# Side-chain requirements of an antibody Fv directed at a *Demequina* DUF2218 protein

An aspartate in an acid-rich helix marked the site studied here, on a DUF2218 domain-containing protein from *Demequina*. In the starting antibody Fv, isoleucine, histidine and tyrosine side chains of the heavy chain converged on it.

Target sequence: MTSTLTGRAATDRAARYAKQLCSHLGRKLDTAFDADTGIGTIVRGGSVATLTCTGTALEIAVTAPTQDDLLALMAVTQNHLERFGEKNELVCVWDDATFLDEYEALRAEMNARRAADRAARDAEQPTEG

Starting Fv: VH: QVQLVQSGAEVKKPGASVKVSCKASGYTITSHIIHWVRQAPGQGLEWMGYIYRVNGLTKYHQNFKDRVTMTRDTSISTAYMELSRLRSDDTAVYYCARRSDENLGANALAYWGQGTTVTVSS VL: DIVMSQSPSSLSASVGDRVTITCKSSQSLLFSGLDRNFLAWYQQKPGKSPKLLIYWASTLESGVPDRFSGSGSGTDFTLTISSLQPEDFATYYCQQNRHGITFGQGTKLEIK

Modelled complex:
């Protein structure tokens, strides 16, 4: 059944992060950001993340047809957002504990695979010391 | 090293409440979810719920939702599980547990407290 | 809740035997995006806390003897002890953590 889950990242740079997120993910996904309204969308298969900018936060709503799809788009959104905002200690917080245990496992595994992929590319082109 | 040390055994009457503590050492308590699991005599393991690491949100199994409260005090690195309106079938060993650092994505419970026996009898 | 059904409920075996315990879930534990099954196996001896043996259905926890192995995917999983030792007398539980947490009812292994 279709599920929606909401969260937010506290920031006074919401539009900057939303634009950056949509631009980056737009390489592989259907994304759009409207600077006049401060609304962004990220479409991944049957799932949609809606980004709403306020003066104090980037608000995120994820809607998906299955739990797996919901958690996957949440993780993609949070991981990229937190990477972009790392120097400002940007943190995305979700409003519902229902799935957070399995969500944390999913996100940790996605991050580990991303780190392993980078390490493999670095090993193919080592720097000379 | 990671350790979870629980409070001692409790004997309670029906209708009372019990609050079990779980003191965490060897890590920062807000860095991992703390789960609570119980086991009645001669029975299997029953998951009760957890407290989330970042914002202290809780998730309770439906069987306990009306009677359980999970909290923590980060200043003393201690998590708590309180079960109210006790019945004789709440007699069990109560465990706190958390997952391993080495397999964060697996979400398996690698570290367990020693258990707290709660006996509910008239 | 996802229901976890273990088989058998109990068994007796001799030292050196190959022992197999099965676990079935009412829903798939495979997250296909990661190709991981969110299933764990635990050993519990009388009076002791559970001990994690296997996670992701088949990955051995550090310090667990390699006579323990796990296999399966989706809804059907197996714990195997290749050569039973006297210290393997215990109850074994499977656990899913794909949709909340549910334990199987346990399999009591008695050594003759």
């Amino acid at each position: 059944m279709t599920s929606t889950l909401t969260g937010r990242a506290a920031t006074d740079r919401a539009a900057r992060y939303a634009k950056q997120l949509c631009s980056h993910l737009g390489r592989k996904l259907d994304t759009a950001f409207d600077a006049d309204t401060g609304i962004g969308t990220i479409v991944r298969g049957g799932s949609v993340a809606t980004l709403t900018c306020t003066g104090t936060a980037l608000e995120i709503a994820v809607t998906a047809p299955t739990q797996d799809d919901l958690l996957a788009l949440m993780a993609v959104t949070q991981n990229h957002l937190e990477r972009f905002g790392e120097k400002n200690e940007l943190v995305c917080v979700w409003d519902d504990a229902t799935f957070l245990d399995e969500y944390e496992a999913l996100r940790a595994e996605m991050n580990a695979r991303r780190a392993a992929d980078r390490a493999a590319r670095d090993a193919e082109q080592p720097t000379e010391g | 090293q990671v350790q979870l040390v629980q409070s001692g055994a409790e004997v309670k009457k029906p209708g009372a409440s019990v609050k079990v503590s779980c003191k965490a050492s060897g890590y920062t308590i807000t860095s991992h979810i703390i789960h609570w699991v119980r086991q009645a005599p001669g029975q299997g393991l029953e998951w009760m719920g957890y407290i989330y690491r970042v914002n202290g949100l809780t998730k309770y199994h439906q069987n306990f939702k009306d009677r359980v409260t999970m909290t923590r005090d980060t200043s003393i690195s201690t998590a708590y599980m309180e079960l109210s309106r006790l019945r004789s079938d709440d007699t069990a060993v109560y465990y706190c547990a958390r997952r391993s650092d080495e397999n964060l994505g697996a979400n398996a419970l690698a570290y367990w407290g020693q258990g707290t026996t709660v006996t509910v009898s008239s | 809740d996802i229901v976890m059904s273990q088989s058998p409920s109990s068994l007796s075996a001799s030292v050196g035997d190959r022992v197999t315990i099965t676990c079935k879930s009412s829903q798939s534990l495979l997250f296909s995006g990661l190709d991981r099954n969110f299933l764990a196996w635990y050993q519990q001896k009388p009076g002791k806390s559970p001990k994690l043996l296997i996670y992701w259905a088949s990955t051995l926890e550090s310090g667990v003897p390699d006579r323990f192995s796990g296999s399966g995917s989706g809804t059907d999983f197996t714990l195997t002890i290749s050569s039973l030792q006297p210290e393997d007398f215990a109850t074994y539980y499977c656990q899913q953590n794909r949709h909340g947490i549910t334990f199987g009812q346990g399999t009591k292994l008695e050594i003759k």

All structures were computed, as was every gain, loss or preservation of binding; nothing was measured. Binder residues carry the prefix H: (heavy) or L: (light), and target residues carry none. Numbering is sequential along each chain and follows no antibody scheme.

## 1. H:Asn107Gly and L:Gly33Phe

Carrying H:Asn107Gly and L:Gly33Phe, the modelled complex appeared more stable than the starting one. In CDR-H3, H:107 only grazed Ala105 as either residue. In CDR-L1, the glycine had scarcely reached Arg113, whereas phenylalanine lay against Arg44, Ala72 and Met110. Burial of the ring plausibly explained the gain, although this mutant did not separate the edits. Both entered the current lead.

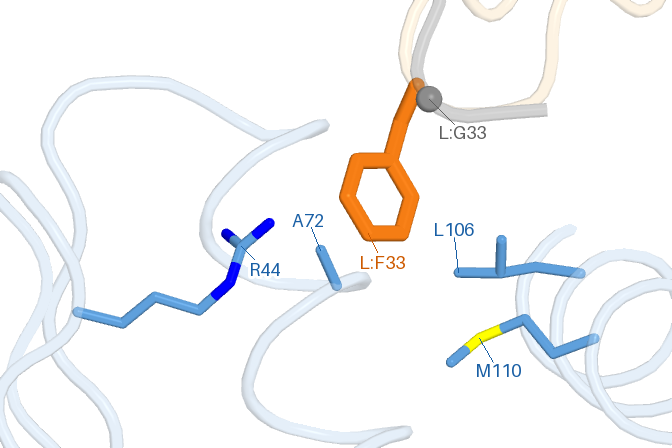
L:Gly33Phe with Arg44, Ala72, Leu106 and Met110, showing the old side chain in gray, the new in orange and target residues in blue. In every panel, a dashed line is a polar contact in that particular model; the description keeps to bonds found in a majority of the models.

## 2. H:Tyr52Ile

The main predicted effect of H:Tyr52Ile was a greatly weakened interaction. This CDR-H2 tyrosine had rested against Leu100 and Glu104 and hydrogen-bonded to the latter. Isoleucine is shorter and has no hydroxyl, a likely cause, but the mutant could not be placed reliably on the target. It was set aside.

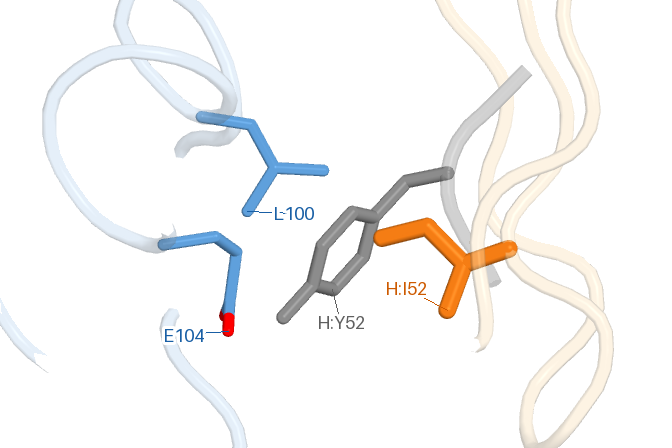
H:Tyr52Ile beside target residues Leu100 and Glu104.

## 3. L:Phe31Met

L:Phe31Met amounted to an upgrade in predicted binding. The CDR-L1 phenylalanine had touched Asp68 and Leu106; methionine kept only Leu106, and L:Leu34 ceased to lean on Arg113. These losses did not explain the improvement, though a flexible chain may have fitted beside the acidic Asp68 more easily than a rigid ring. The edit was retained.

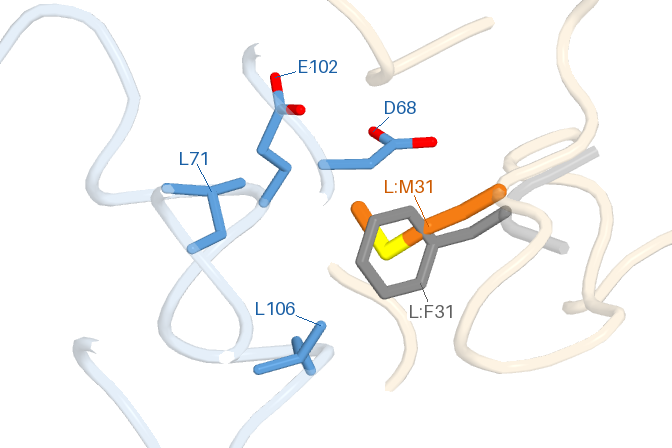
L:Phe31Met with Asp68, Leu71, Glu102 and Leu106 of the target.

## 4. H:Tyr50Met and H:Ala106Phe

With H:Tyr50Met and H:Ala106Phe, recognition of the target was expected to deteriorate sharply. In CDR-H2, H:Tyr50 had pressed against Ala97 and Asp101 and hydrogen-bonded to the backbone of Ala97, Leu100 and Asp101. In CDR-H3, H:Ala106 had merely brushed Ala105. No dependable structure emerged, so loss of the ring at H:50 and crowding at H:106 both remained possible causes. Neither edit was kept.

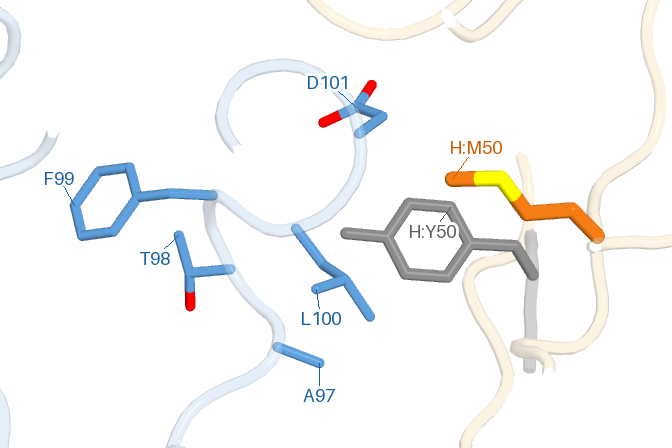
H:Tyr50Met with the target segment from Ala97 to Asp101.

## 5. H:Arg99Tyr and L:Met31Phe

Bearing H:Arg99Tyr and L:Met31Phe, the computed complex appeared far less stable than the current lead. H:Arg99, in CDR-H3, had lightly touched Glu104 and Ala105, while L:Met31 lay against Leu106. The new contacts were uncertain. Removing a positive charge beside an acidic helix may have compounded the return of the less favored phenylalanine, and the pair was discarded.

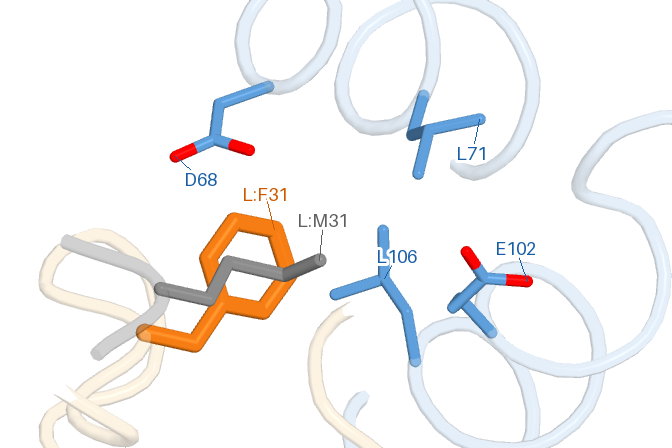
L:Met31Phe with target residues Asp68, Leu71, Glu102 and Leu106.

## 6. H:Glu102Arg

H:Glu102Arg left the predicted interaction essentially unchanged. This CDR-H3 glutamate had only skimmed Ala108, and arginine found no persistent partner. Tolerance of a charge reversal suggested that the position lay outside the working interface. The current lead kept its glutamate.

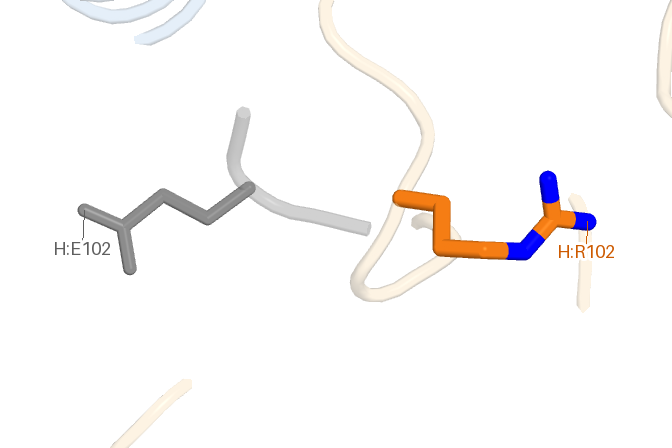
H:Glu102Arg, with the old binder laid onto the new pose and no target residue near enough to draw.

## 7. L:Arg36Glu and L:Asn97Lys

L:Arg36Glu with L:Asn97Lys represented a severe downgrade in modelled binding. L:Arg36, in CDR-L1, had formed a salt bridge with Glu109 despite the nearby Arg113, and L:Asn97, in CDR-L3, had hydrogen-bonded to Asp101. The mutant's arrangement was unresolved. Glutamate would presumably repel Glu109, and lysine might be too long for the asparagine's place, but the blame could not be divided. Both edits were dropped.

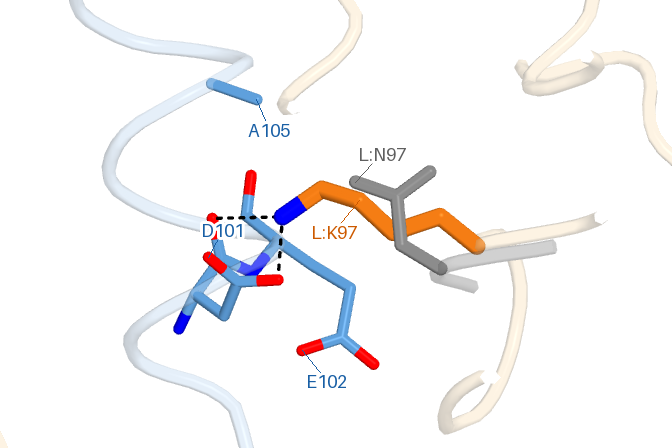
L:Asn97Lys with Asp101, Glu102 and Ala105 of the target.

## 8. H:Tyr52Met

Once H:Tyr52Met was made, predicted recognition fell steeply. No trustworthy geometry was obtained, but methionine, although flexible and hydrophobic, could supply neither the flat ring against Leu100 and Glu104 nor the hydroxyl for Glu104. Hydrophobicity alone seemed insufficient, and the tyrosine stayed.

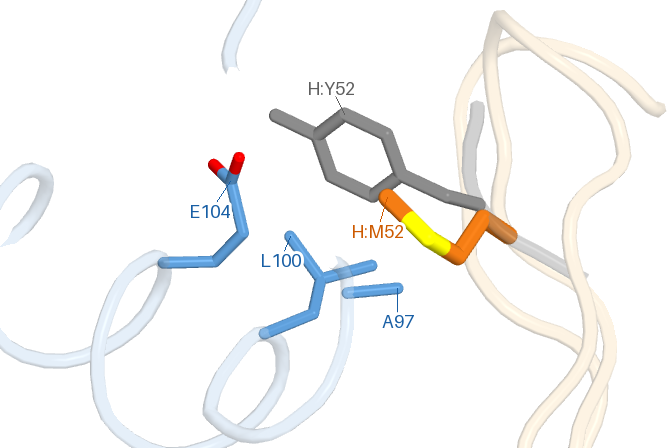
H:Tyr52Met next to the target's Leu100 and Glu104.

## 9. L:Leu34Pro

Carrying L:Leu34Pro, the modelled complex appeared much less stable than the current lead. The CDR-L1 leucine had nestled against Leu106 and Glu109, with its backbone hydrogen-bonded to Arg113. Proline offers less reach and restricts the backbone, so it may have distorted the loop, although no reliable model showed this. Leucine was retained.

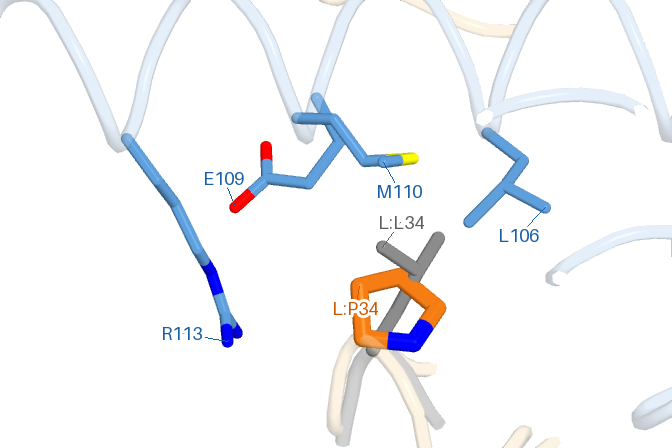
L:Leu34Pro with target residues Leu106, Glu109, Met110 and Arg113.

## 10. H:Tyr52Lys

The key point about H:Tyr52Lys was that it greatly weakened the computed interaction. Lysine could in principle have paired with Glu104, yet the mutant settled into no convincing position. Charge apparently could not replace the tyrosine's fit against Leu100 and Glu104, and the edit was rejected.

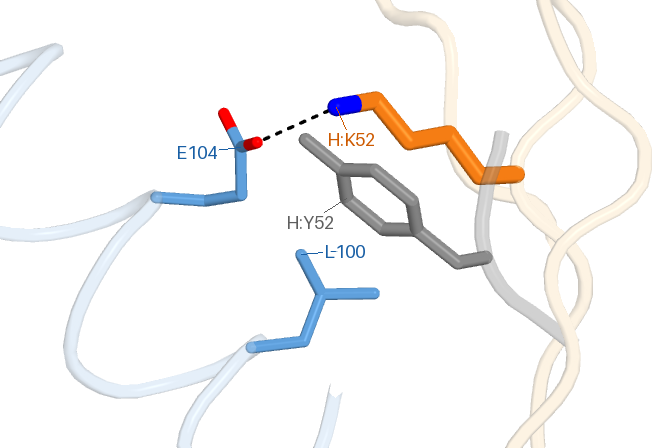
H:Tyr52Lys alongside Leu100 and Glu104 of the target.

## 11. H:Tyr50Asp

H:Tyr50Asp counted as a major downgrade in predicted binding. It removed the ring that met Ala97 and Asp101, together with the hydroxyl that reached the target backbone. The new contacts could not be assigned, but a short carboxylate near Asp101 probably left a gap and introduced repulsion. The current lead stood.

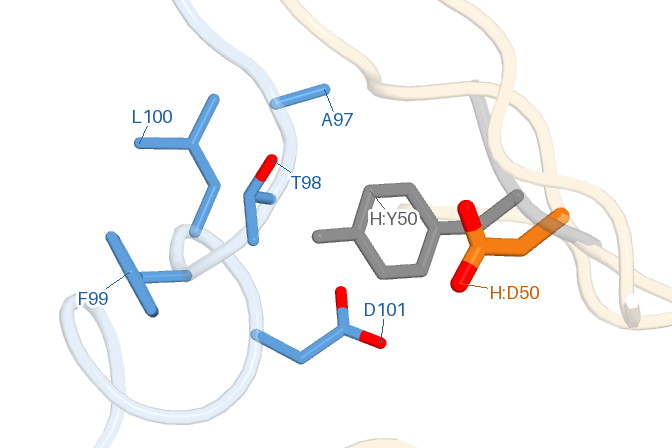
H:Tyr50Asp with Ala97, Thr98, Phe99, Leu100 and Asp101 of the target.

## 12. H:Gly107Asn

With the reversion H:Gly107Asn, recognition was expected to improve. Glycine had marginal contact with Asp101 and Ala105, and asparagine with Ala105 alone, so the contacts offered no explanation. Asparagine may have made CDR-H3 less flexible. The edit was carried forward, and it implied that L:Gly33Phe had supplied the first mutant's gain.

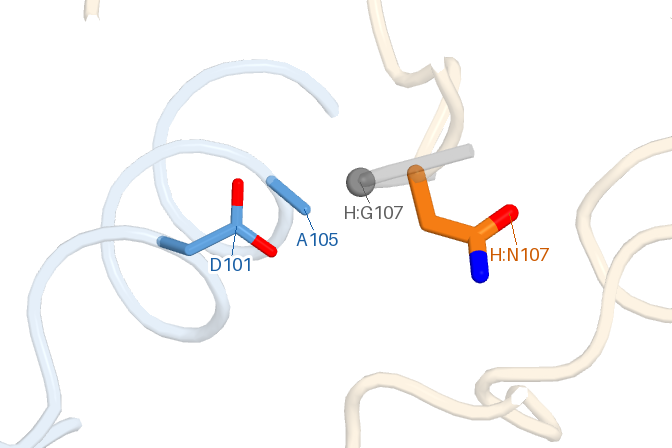
H:Gly107Asn near target residues Asp101 and Ala105.

## 13. L:Met31Phe and L:His99Arg

Bearing L:Met31Phe and L:His99Arg, the computed complex appeared far less stable than the current lead. L:31 exchanged Glu102 for Asp68 while keeping Leu106. In CDR-L3, where histidine had lacked a steady partner, arginine met Gln67 and formed a salt bridge with Asp68.

Elsewhere, H:Arg99 gained a salt bridge with Glu104, H:Asn107 hydrogen-bonded to the Asp101 backbone, and L:Phe38 moved from Glu102 to Ala105. However, H:His35 lost its close fit against Asp101, as did L:Trp56 against Ala105. The added polar contacts seemingly failed to offset poorer packing, and neither edit was adopted.

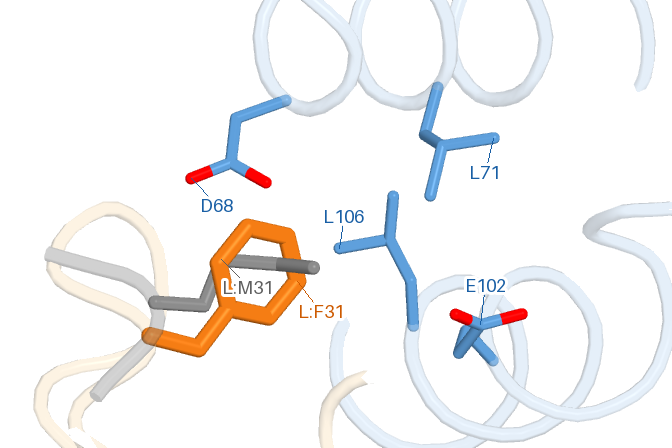
L:Met31Phe among the target's Asp68, Leu71, Glu102 and Leu106.

## 14. H:Tyr50Phe and H:Lys59Ser

The joint effect of H:Tyr50Phe and H:Lys59Ser was to strengthen the predicted interaction. Phenylalanine gave up the hydrogen bonds to the target backbone but lay against Ala97 and Asp101. Serine, also in CDR-H2, kept Ala97 while losing the lysine's contact with Thr98, including a backbone hydrogen bond. Meanwhile, H:Arg99 closed on Glu104, L:Phe38 reached Ala105, and the L:Arg98 backbone hydrogen-bonded to Gln67.

The smaller side chains may have let the Fv seat better, though neither could be credited alone. Both entered the current lead.

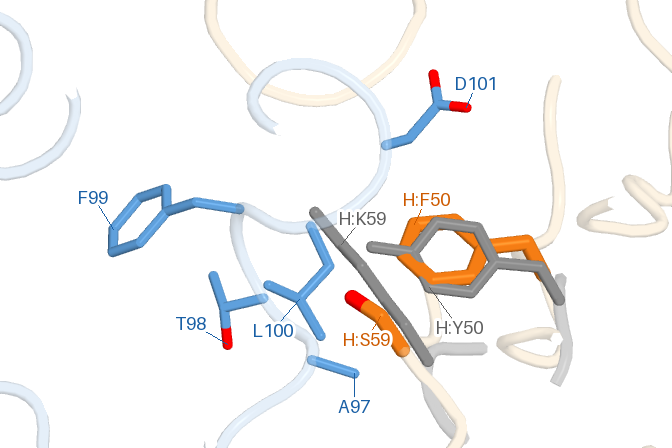
H:Tyr50Phe and H:Lys59Ser with the target stretch from Ala97 to Asp101.

## 15. H:Ser59Lys and L:Met31Phe

H:Ser59Lys with L:Met31Phe amounted to a large downgrade in modelled binding. Lysine regained Thr98 and the hydrogen bond to its backbone. At L:31, contact shifted from Glu102 to Asp68, Leu71 and Leu106, and L:Arg98 lost its salt bridge with Glu102. That loss may have outweighed the added contacts, although the lysine's share was unknown. The pair was not kept.

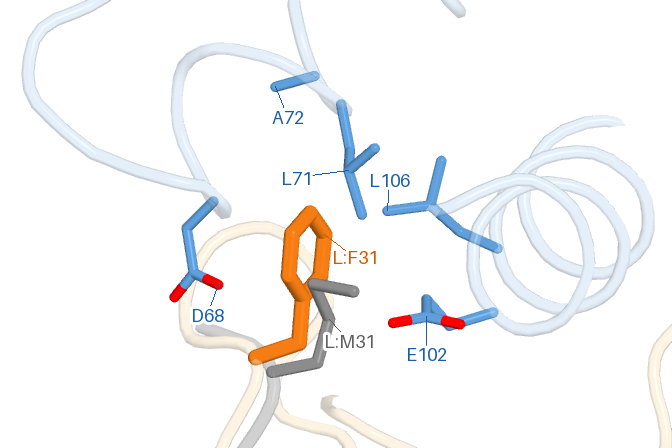
L:Met31Phe with target residues Asp68, Leu71, Ala72, Glu102 and Leu106.

## The resulting design and the target's preferences

Mutant 14 was the best overall, with far better predicted binding than the start and an interface modelled with moderate confidence. It carried H:Tyr50Phe, H:Lys59Ser, L:Phe31Met and L:Gly33Phe.

Final Fv: VH: QVQLVQSGAEVKKPGASVKVSCKASGYTITSHIIHWVRQAPGQGLEWMGFIYRVNGLTSYHQNFKDRVTMTRDTSISTAYMELSRLRSDDTAVYYCARRSDENLGANALAYWGQGTTVTVSS VL: DIVMSQSPSSLSASVGDRVTITCKSSQSLLMSFLDRNFLAWYQQKPGKSPKLLIYWASTLESGVPDRFSGSGSGTDFTLTISSLQPEDFATYYCQQNRHGITFGQGTKLEIK

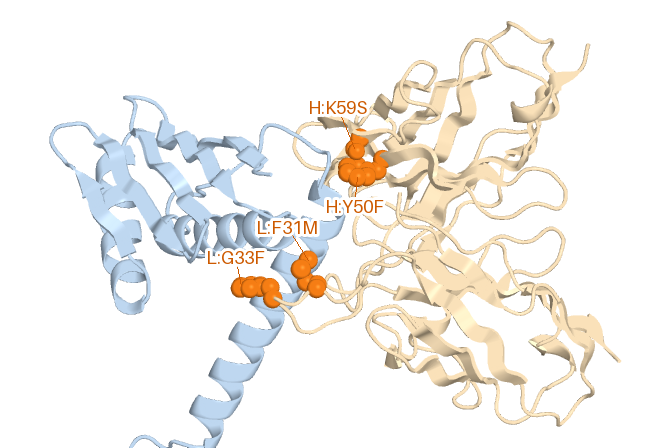
The whole final complex, with the target pale blue, the binder pale orange and side chains that differ from the start as orange spheres.

The predictions favored aromatic rings against the region from Ala97 to Glu104. Tyrosine at H:52 far outperformed isoleucine, methionine and lysine. At H:50 the ring seemed to matter more than the hydroxyl, at least alongside serine at H:59. In CDR-L1 they favored a nonpolar cluster near Leu106 and Met110, with methionine at L:31, phenylalanine at L:33 and leucine at L:34. Asparagine was preferred to glycine at H:107.

The favored model also gave the target's acids polar or positive partners, although none was tested alone: H:His35, H:Arg99 and L:Asn97 for Asp101, H:Arg53 for Glu104, L:Arg36 for Glu109, and L:Arg98 for Asp68 and Glu102. The predictions argued against placing acids opposite this surface, proline at L:34 or phenylalanine at L:31, and against taking extra contacts as evidence of a better design.